# A nanobody against an AsnC family regulator

The target is an AsnC family transcriptional regulator from Alphaproteobacteria, and the binder is a nanobody (VHH).

Target sequence: MLKDDLRRILLDRVRTANPATYKGLADHLGLKPPQTIHRVTEALETLMAEDAAAGRPLLAALCVSRLEPGLPARGFFVAAEALGLFSGAPDGPEASAFHARELQRALDFYRRPGPDAS

Starting nanobody: ELQLVESGGGLVQAGGSLTVSCAASGFLASTDNVGWSRQAPGKERELVAGIIGPSLLLYADTVKGRFTISRDNAKNTLYLQMNSLKPEDTAMYYCARITALAWDFNDYAYWGQGTQVTVSG

In silico complex, binder last:
């Protein structure tokens, strides 16, 4: 349920190449304290597991930390490693490279086919 | 329904060691993410150790090299071995099911009442 709403939001964000923050997702979902970030992160990691199992790019790559623009929080890389998708330090150059590739894969995969006309 | 019960806290002198335990009743898969947090009086709760998936271990910088988290899936029990204890480690210690991302935001669900660890100089 929450993860379904979150998937819809992230699909819209990937289509417009418009990353979200964790707090921004909590606000968009109308979540109220306490544990608002925990609920977002639980849903995000459920989406990561679903995408990985289906061989799809990780929509969670569209969610980035506000304090370090352009990169997800360290926990994204830890979760990806637990899924067998990443190996390396969660705050090093391998993490940056993985995120850049995954973001590009997501942009390419989740875009609807380009306009046929117009 | 999952229930987590912490035990093993107590009074220990600085430099000493203590192991706290968390017994789970109900379902806890061996791949569920689990961890220990602590809260000292008047301070924010912080995650100190976690197991992500079957074997990936995480520690807060303040406890690296001193604390060891482990899990015995046959006993459905989570452990935190604490060595070289300092007065700053004094806190109520809680176990919980966590997310990997919870580490960055220090926001997770409590499941028990905690166990008090007090370190005296």
């Amino acid at each position: 349920m929450l993860k379904d709403d979150l998937r819809r939001i992230l699909l819209d964000r990937v289509r417009t190449a418009n990353p979200a923050t964790y707090k921004g997702l909590a606000d968009h979902l109308g979540l109220k304290p306490p544990q608002t970030i925990h609920r977002v992160t639980e849903a995000l990691e459920t989406l990561m597991a679903e995408d990985a199992a289906a061989g799809r790019p990780l929509l969670a790559a569209l969610c980035v930390s506000r304090l370090e623009p352009g990169l997800p929080a360290r926990g994204f890389f830890v979760a990806a490693e637990a899924l067998g998708l990443f190996s390396g330090a969660p705050d090093g150059p391998e993490a940056s490279a993985f995120h850049a590739r995954e973001l590009q894969r997501a942009l390419d995969f989740y875009r609807r086919p380009g306009p046929d006309a117009s | 329904e999952l229930q987590l019960v912490e035990s093993g806290g107590g009074l220990v002198q600085a430099g000493g060691s203590l192991t706290v335990s968390c017994a789970a009743s109900g379902f806890l898969a061996s791949t569920d993410n689990v961890g220990w947090s602590r809260q000292a009086p008047g301070k924010e709760r912080e995650l100190v150790a976690g197991i992500i998936g079957p074997s990936l271990l995480l520690y807060a910088d303040t406890v690296k090299g001193r604390f060891t988290i482990s899990r015995d899936n046959a006993k459905n029990t989570l452990y935190l071995q604490m060595n070289s204890l300092k007065p700053e480690d004094t806190a109520m210690y809680y176990c919980a099911r966590i997310t990997a991302l919870a580490w960055d935001f220090n926001d997770y669900a409590y499941w028990g009442q905690g166990t008090q660890v007090t370190v005296s100089g």

The site is mostly helical, taking in the target's Tyr22 and parts of the stretches from Gln35 to Met48 and from Ala73 to Ala82. Residues are numbered sequentially along each chain, not by an antibody scheme.

Nothing here is measured: structures and outcomes alike are computed. Each variant is built on the current lead, the best design so far, and compared with it.

## Contacts with the target's Ala73 to Val78

If the binder's aspartate 104 changes to alanine, which way does binding move?

Prediction: Sharply downward, most likely. Asp104, in CDR3, rests against the target's Ala73 and Arg74 and hydrogen-bonds to the backbone of Arg74 and Gly75. Alanine's side chain cannot form these bonds, which may be why no reliable bound arrangement emerges.

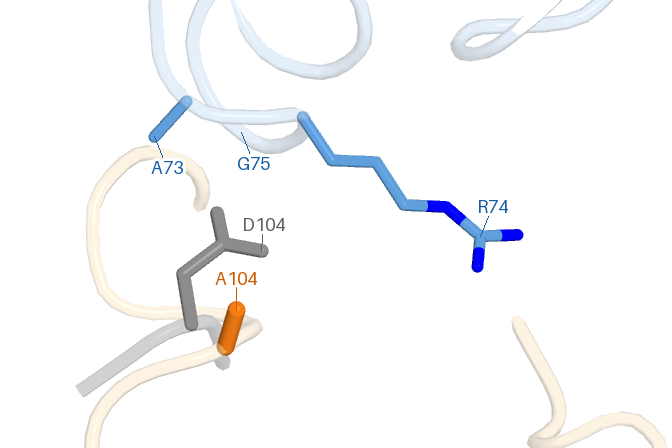
Aspartate 104 (gray) to alanine (orange), with the target's Ala73, Arg74 and Gly75 in blue. Dashes in these pictures mark polar contacts in a single prediction; only those that persist from model to model count as bonds in the text.

Is leucine 58 to methionine a good idea or a bad one for binding?

Prediction: A good idea; computed affinity rises, and this variant becomes the current lead. Both side chains reach from CDR2 to the target's Val78. Flexible methionine may fit that hydrophobic spot more comfortably, though the contacts alone do not explain the gain.

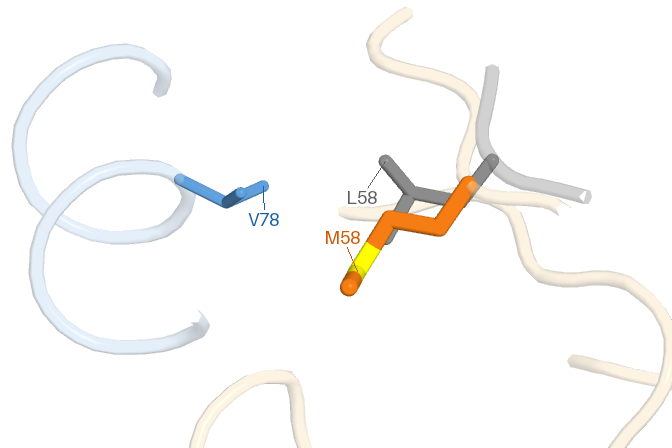
Leucine 58 to methionine, beside the target's Val78.

## CDR3 and the surface around the target's Ile37 and Thr41

How does threonine 99 to glutamine look for binding?

Prediction: Very poor; modelled binding deteriorates greatly. The binder's Thr99 hydrogen-bonds to the target's Thr41 and nestles against Thr41, Glu42 and Glu45. Glutamine is also polar but perhaps too long, and the variant cannot be placed with confidence.

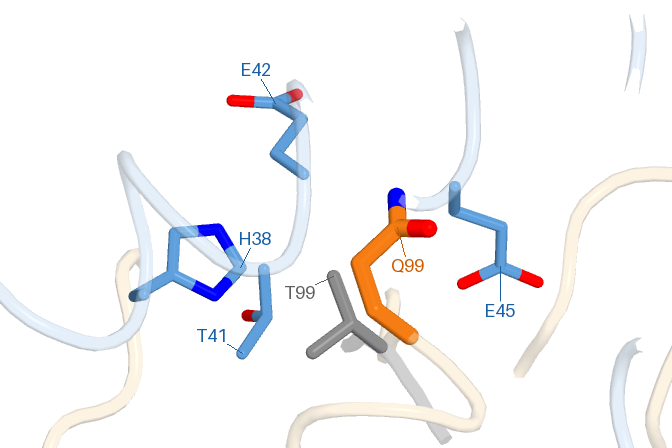
Threonine 99 to glutamine, with the target's His38, Thr41, Glu42 and Glu45.

Is it worth changing aspartate 107 to tyrosine?

Prediction: Probably not; binding is expected to fall. The binder's Asp107 hydrogen-bonds to the backbone of the target's Thr36, Ile37 and His38, at the start of a helix, where a carboxylate is generally welcome. Tyrosine instead lies against the target's Pro34 and Gln35 and bonds to the Gln35 backbone, apparently a poor exchange.

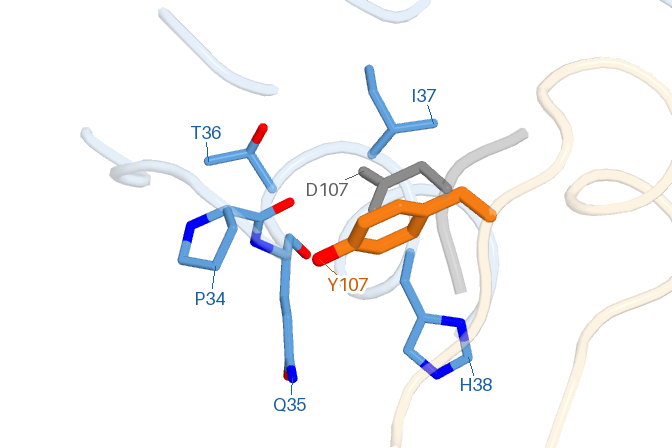
Aspartate 107 to tyrosine, with the target's Pro34 through His38.

Would phenylalanine 105 to aspartate make the binder better?

Prediction: Probably not; it looks worse. The binder's Phe105 sits against the target's Tyr22 and Ile37, whereas aspartate forms a salt bridge with the target's Arg66. The binder's Ile52 and Leu56 also lose touch with the target's Val78. The new charge pair seemingly cannot repay the lost hydrophobic contact.

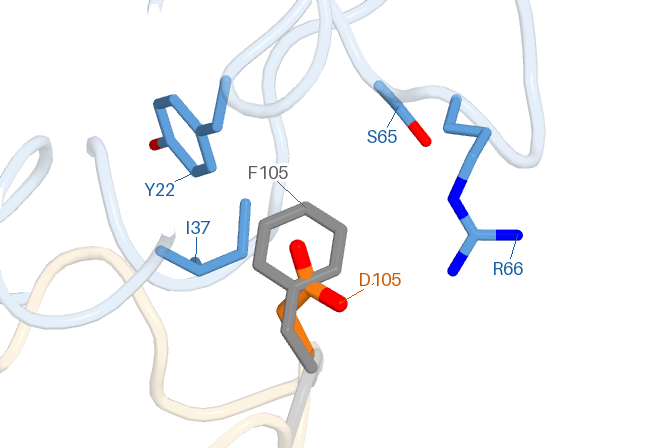
Phenylalanine 105 to aspartate, with the target's Tyr22, Ile37, Ser65 and Arg66.

Does phenylalanine 105 to serine leave the target bound more firmly than the current lead does?

Prediction: No, less firmly in the model. Serine only grazes the target's Ile37. The binder's Leu101 picks up the target's Met48 and Ala79 but loses Tyr22, suggesting that the ring also helps position the surrounding loop.

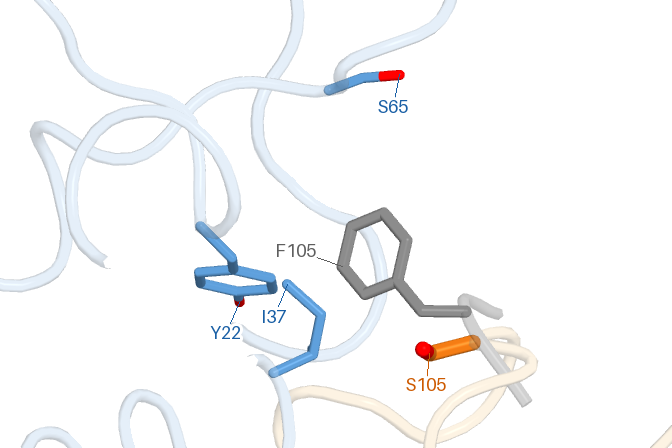
Phenylalanine 105 to serine, with the target's Tyr22, Ile37 and Ser65.

Suppose the current lead's tyrosine 108 changes to proline: where does binding go?

Prediction: Downward, most likely. Tyr108 only brushes the target's Gln35 and His38, and proline makes no lasting contact. With so little contact to lose, the cost may come from proline constraining the CDR3 backbone.

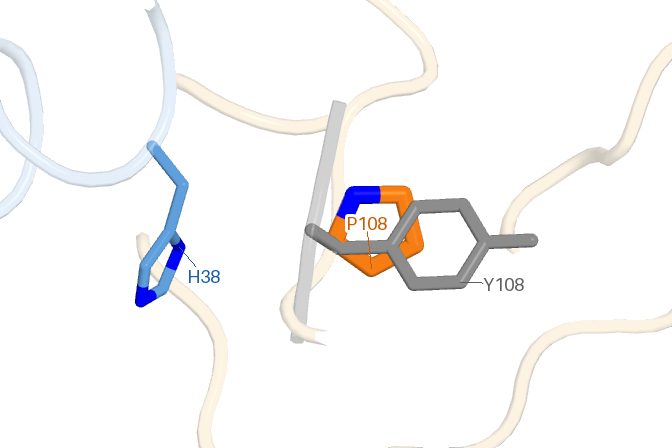
Tyrosine 108 to proline, with the target's His38.

Threonine 99 to arginine: good idea or bad?

Prediction: Bad; computed binding drops steeply. The target's Glu42 and Glu45 might seem to invite a positive charge, yet no dependable complex is found. Arginine is probably too large for the space where threonine bonds to the target's Thr41.

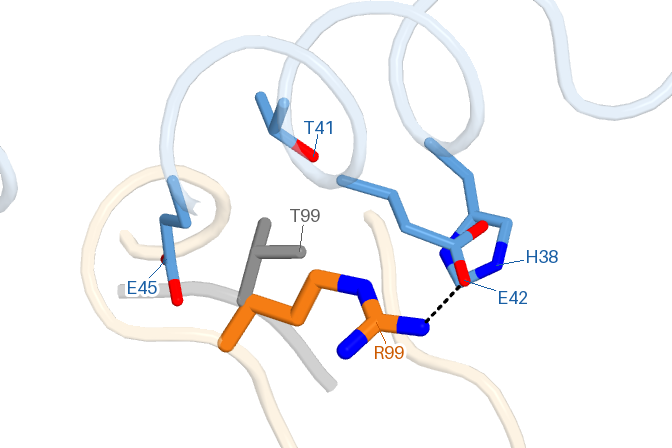
Threonine 99 to arginine, with the target's His38, Thr41, Glu42 and Glu45.

How does alanine 109 to tyrosine look?

Prediction: Poor; modelled binding weakens. The binder's Ala109 touches the target's His38, and tyrosine keeps that contact while also reaching Gln35. The contacts do not explain the decline, but touching more of the target is evidently no guarantee of improvement.

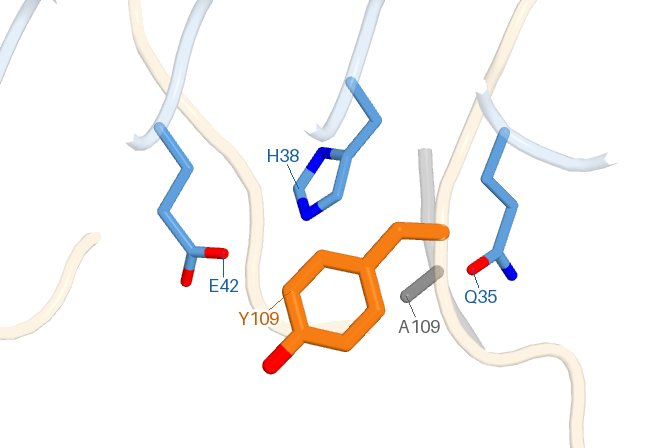
Alanine 109 to tyrosine, with the target's Gln35, His38 and Glu42.

Is threonine 99 to leucine worthwhile?

Prediction: Probably not; binding is expected to fall a long way. Leucine lacks the hydroxyl that bonds to the target's Thr41, and the binder finds no convincing placement. Polar, charged and hydrophobic replacements all fare badly, and all are larger than threonine, pointing to a need for its compactness, its hydroxyl or both.

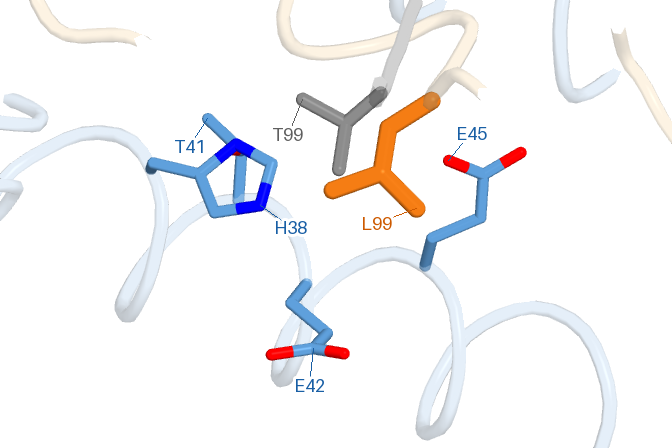
Threonine 99 to leucine, with the target's His38, Thr41, Glu42 and Glu45.

## Hydrophobic contacts of CDR2 and CDR3

Would leucine 56 to valine improve the binder?

Prediction: Probably not; it looks about the same, and the current lead stays. The binder's Leu56 meets the target's Val78, Glu81 and Ala82. Shorter valine keeps only Glu81 and Ala82, so reaching Val78 from here appears dispensable.

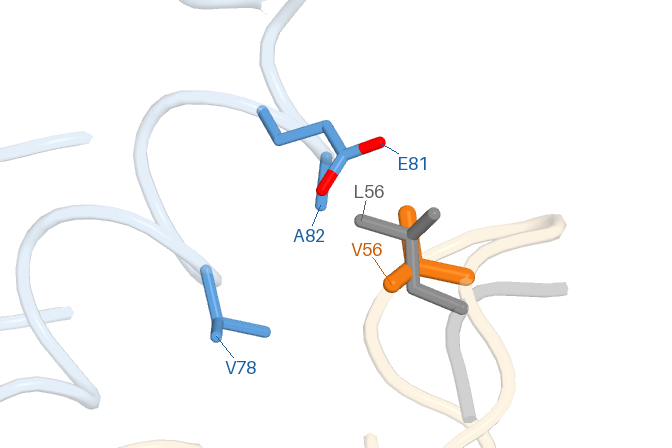
Leucine 56 to valine, with the target's Val78, Glu81 and Ala82.

Is the target held more firmly after changing phenylalanine 105 to leucine?

Prediction: No, the computed hold is far weaker. Leucine retains the target's Ile37 but not Tyr22. The binder's Leu101 also loses Tyr22, and both it and Ala100 part from the target's Gly75. Hydrophobicity alone seems insufficient, though why leucine fares worse than serine or aspartate is unclear.

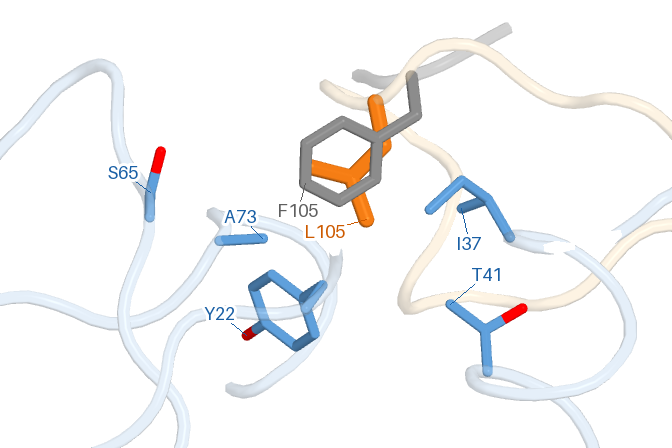
Phenylalanine 105 to leucine, with the target's Tyr22, Ile37, Thr41, Ser65 and Ala73.

If isoleucine 52 changes to tyrosine, which direction does binding take?

Prediction: Most likely downward. Either side chain contacts the target's Val78, but with tyrosine the binder's Asn33, in CDR1, loses its hydrogen bond to the target's Glu45. The bulky ring may nudge its neighbours out of place.

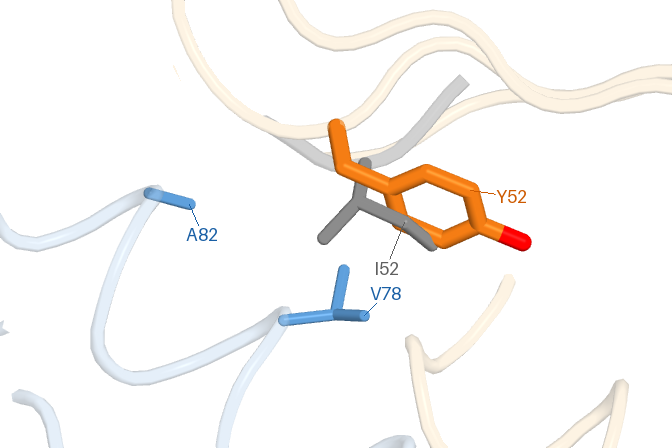
Isoleucine 52 to tyrosine, with the target's Val78 and Ala82.

Is leucine 56 to isoleucine a good idea or a bad one?

Prediction: Good; modelled affinity rises, and this variant, which keeps Met58, becomes the current lead. Isoleucine touches the same target residues, Val78, Glu81 and Ala82, so the contacts offer no clear reason. Since valine brings no gain, branching near the backbone may help only when leucine's size is retained.

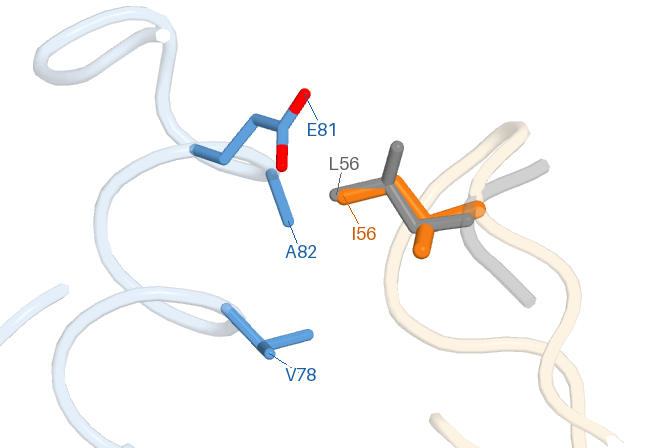
Leucine 56 to isoleucine, with the target's Val78, Glu81 and Ala82.

How does glycine 53 to serine look for binding?

Prediction: Unremarkable, with computed binding essentially unchanged. Both residues merely skim the target's Ala82, so the added hydroxyl apparently has little to engage. The change is not carried forward.

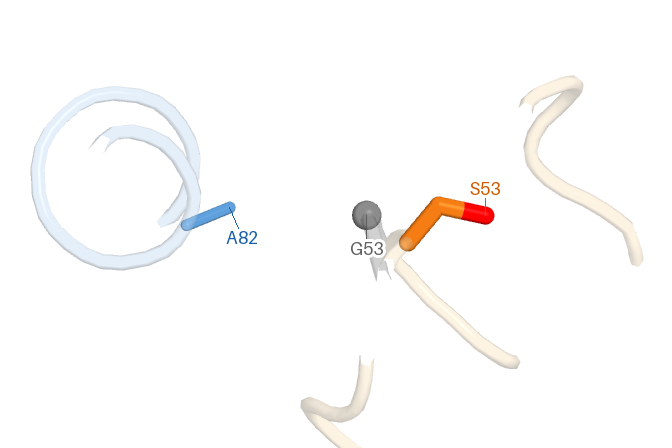
Glycine 53 to serine, near the target's Ala82.

## The middle of CDR3

Is it worth changing alanine 100 to histidine?

Prediction: Probably not; a large loss of binding is expected. The binder's Ala100 tucks against the target's Gly75, Val78 and Ala79 while its backbone hydrogen-bonds to Glu45. Histidine yields no trustworthy complex, plausibly because a ring cannot fit where a methyl group sits.

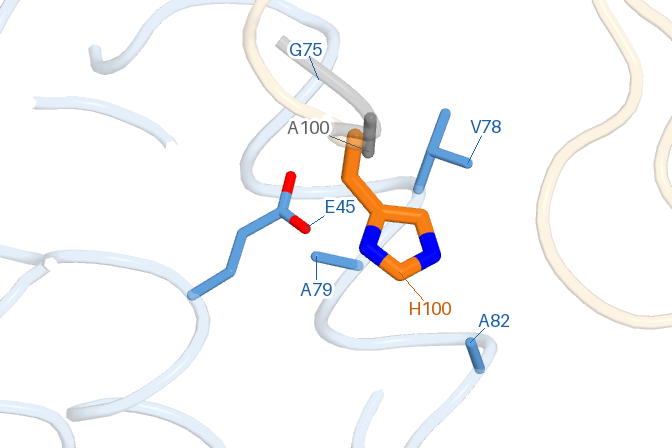
Alanine 100 to histidine, with the target's Glu45, Gly75, Val78, Ala79 and Ala82.

Would alanine 102 to glycine make the binder better?

Prediction: Probably, yes, and the change is kept. Alanine has no persistent contact, and glycine only brushes the target's Thr41, but the binder's neighbouring Leu101 gains contact with the target's Leu44 and Phe76. Meanwhile the binder's Ile56 loses the target's Val78, and its Asp104 gives up Ala73 and the bond to the Arg74 backbone. Glycine's flexibility may let Leu101 settle deeper, outweighing those losses.

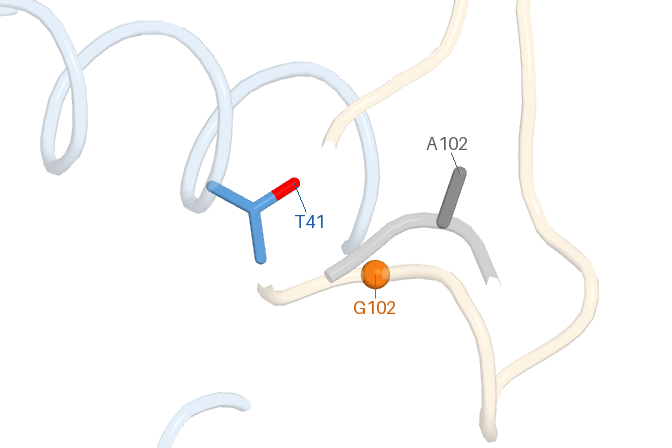
Alanine 102 to glycine, near the target's Thr41.

## The whole interface

The best design combines leucine 58 to methionine, leucine 56 to isoleucine and alanine 102 to glycine. It ranks far above the start, and its interface is predicted with confidence.

Final nanobody: ELQLVESGGGLVQAGGSLTVSCAASGFLASTDNVGWSRQAPGKERELVAGIIGPSILMYADTVKGRFTISRDNAKNTLYLQMNSLKPEDTAMYYCARITALGWDFNDYAYWGQGTQVTVSG

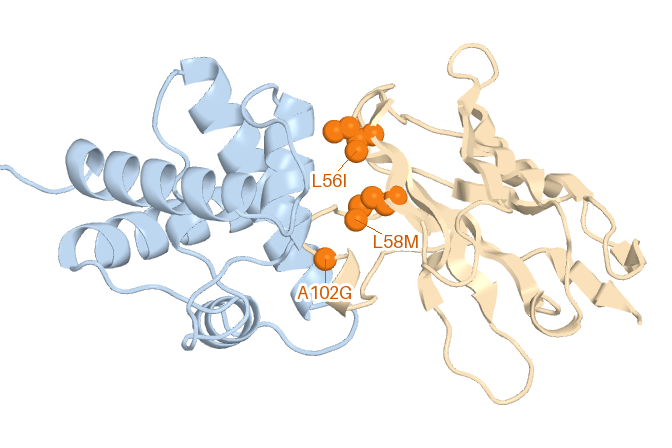
The final complex, with the target pale blue, the binder pale orange and the side chains that differ from the start as orange spheres.

The predictions favor an interface carried by the binder's CDR3: compact, hydrogen-bonding Thr99, tiny Ala100, hydrophobic Leu101 beside flexible Gly102, and aromatic Phe105 against the target's Tyr22 and Ile37. They favor aspartate at binder position 107, where it bonds to the target's backbone. Aspartate also beats alanine at 104 in the starting design, although its contacts fade in the final one. The binder's Arg97 and Asn33 pair with the target's Glu42 and Glu45, respectively, but no variant tests them directly.

In CDR2, the predictions favor medium-sized hydrophobic side chains: Ile52 and Met58 on the target's Val78, and Ile56 on its Glu81 and Ala82. They argue against larger residues at binder positions 99 and 100, giving up the ring at 105, proline at 108, and tyrosine at 52, 107 or 109.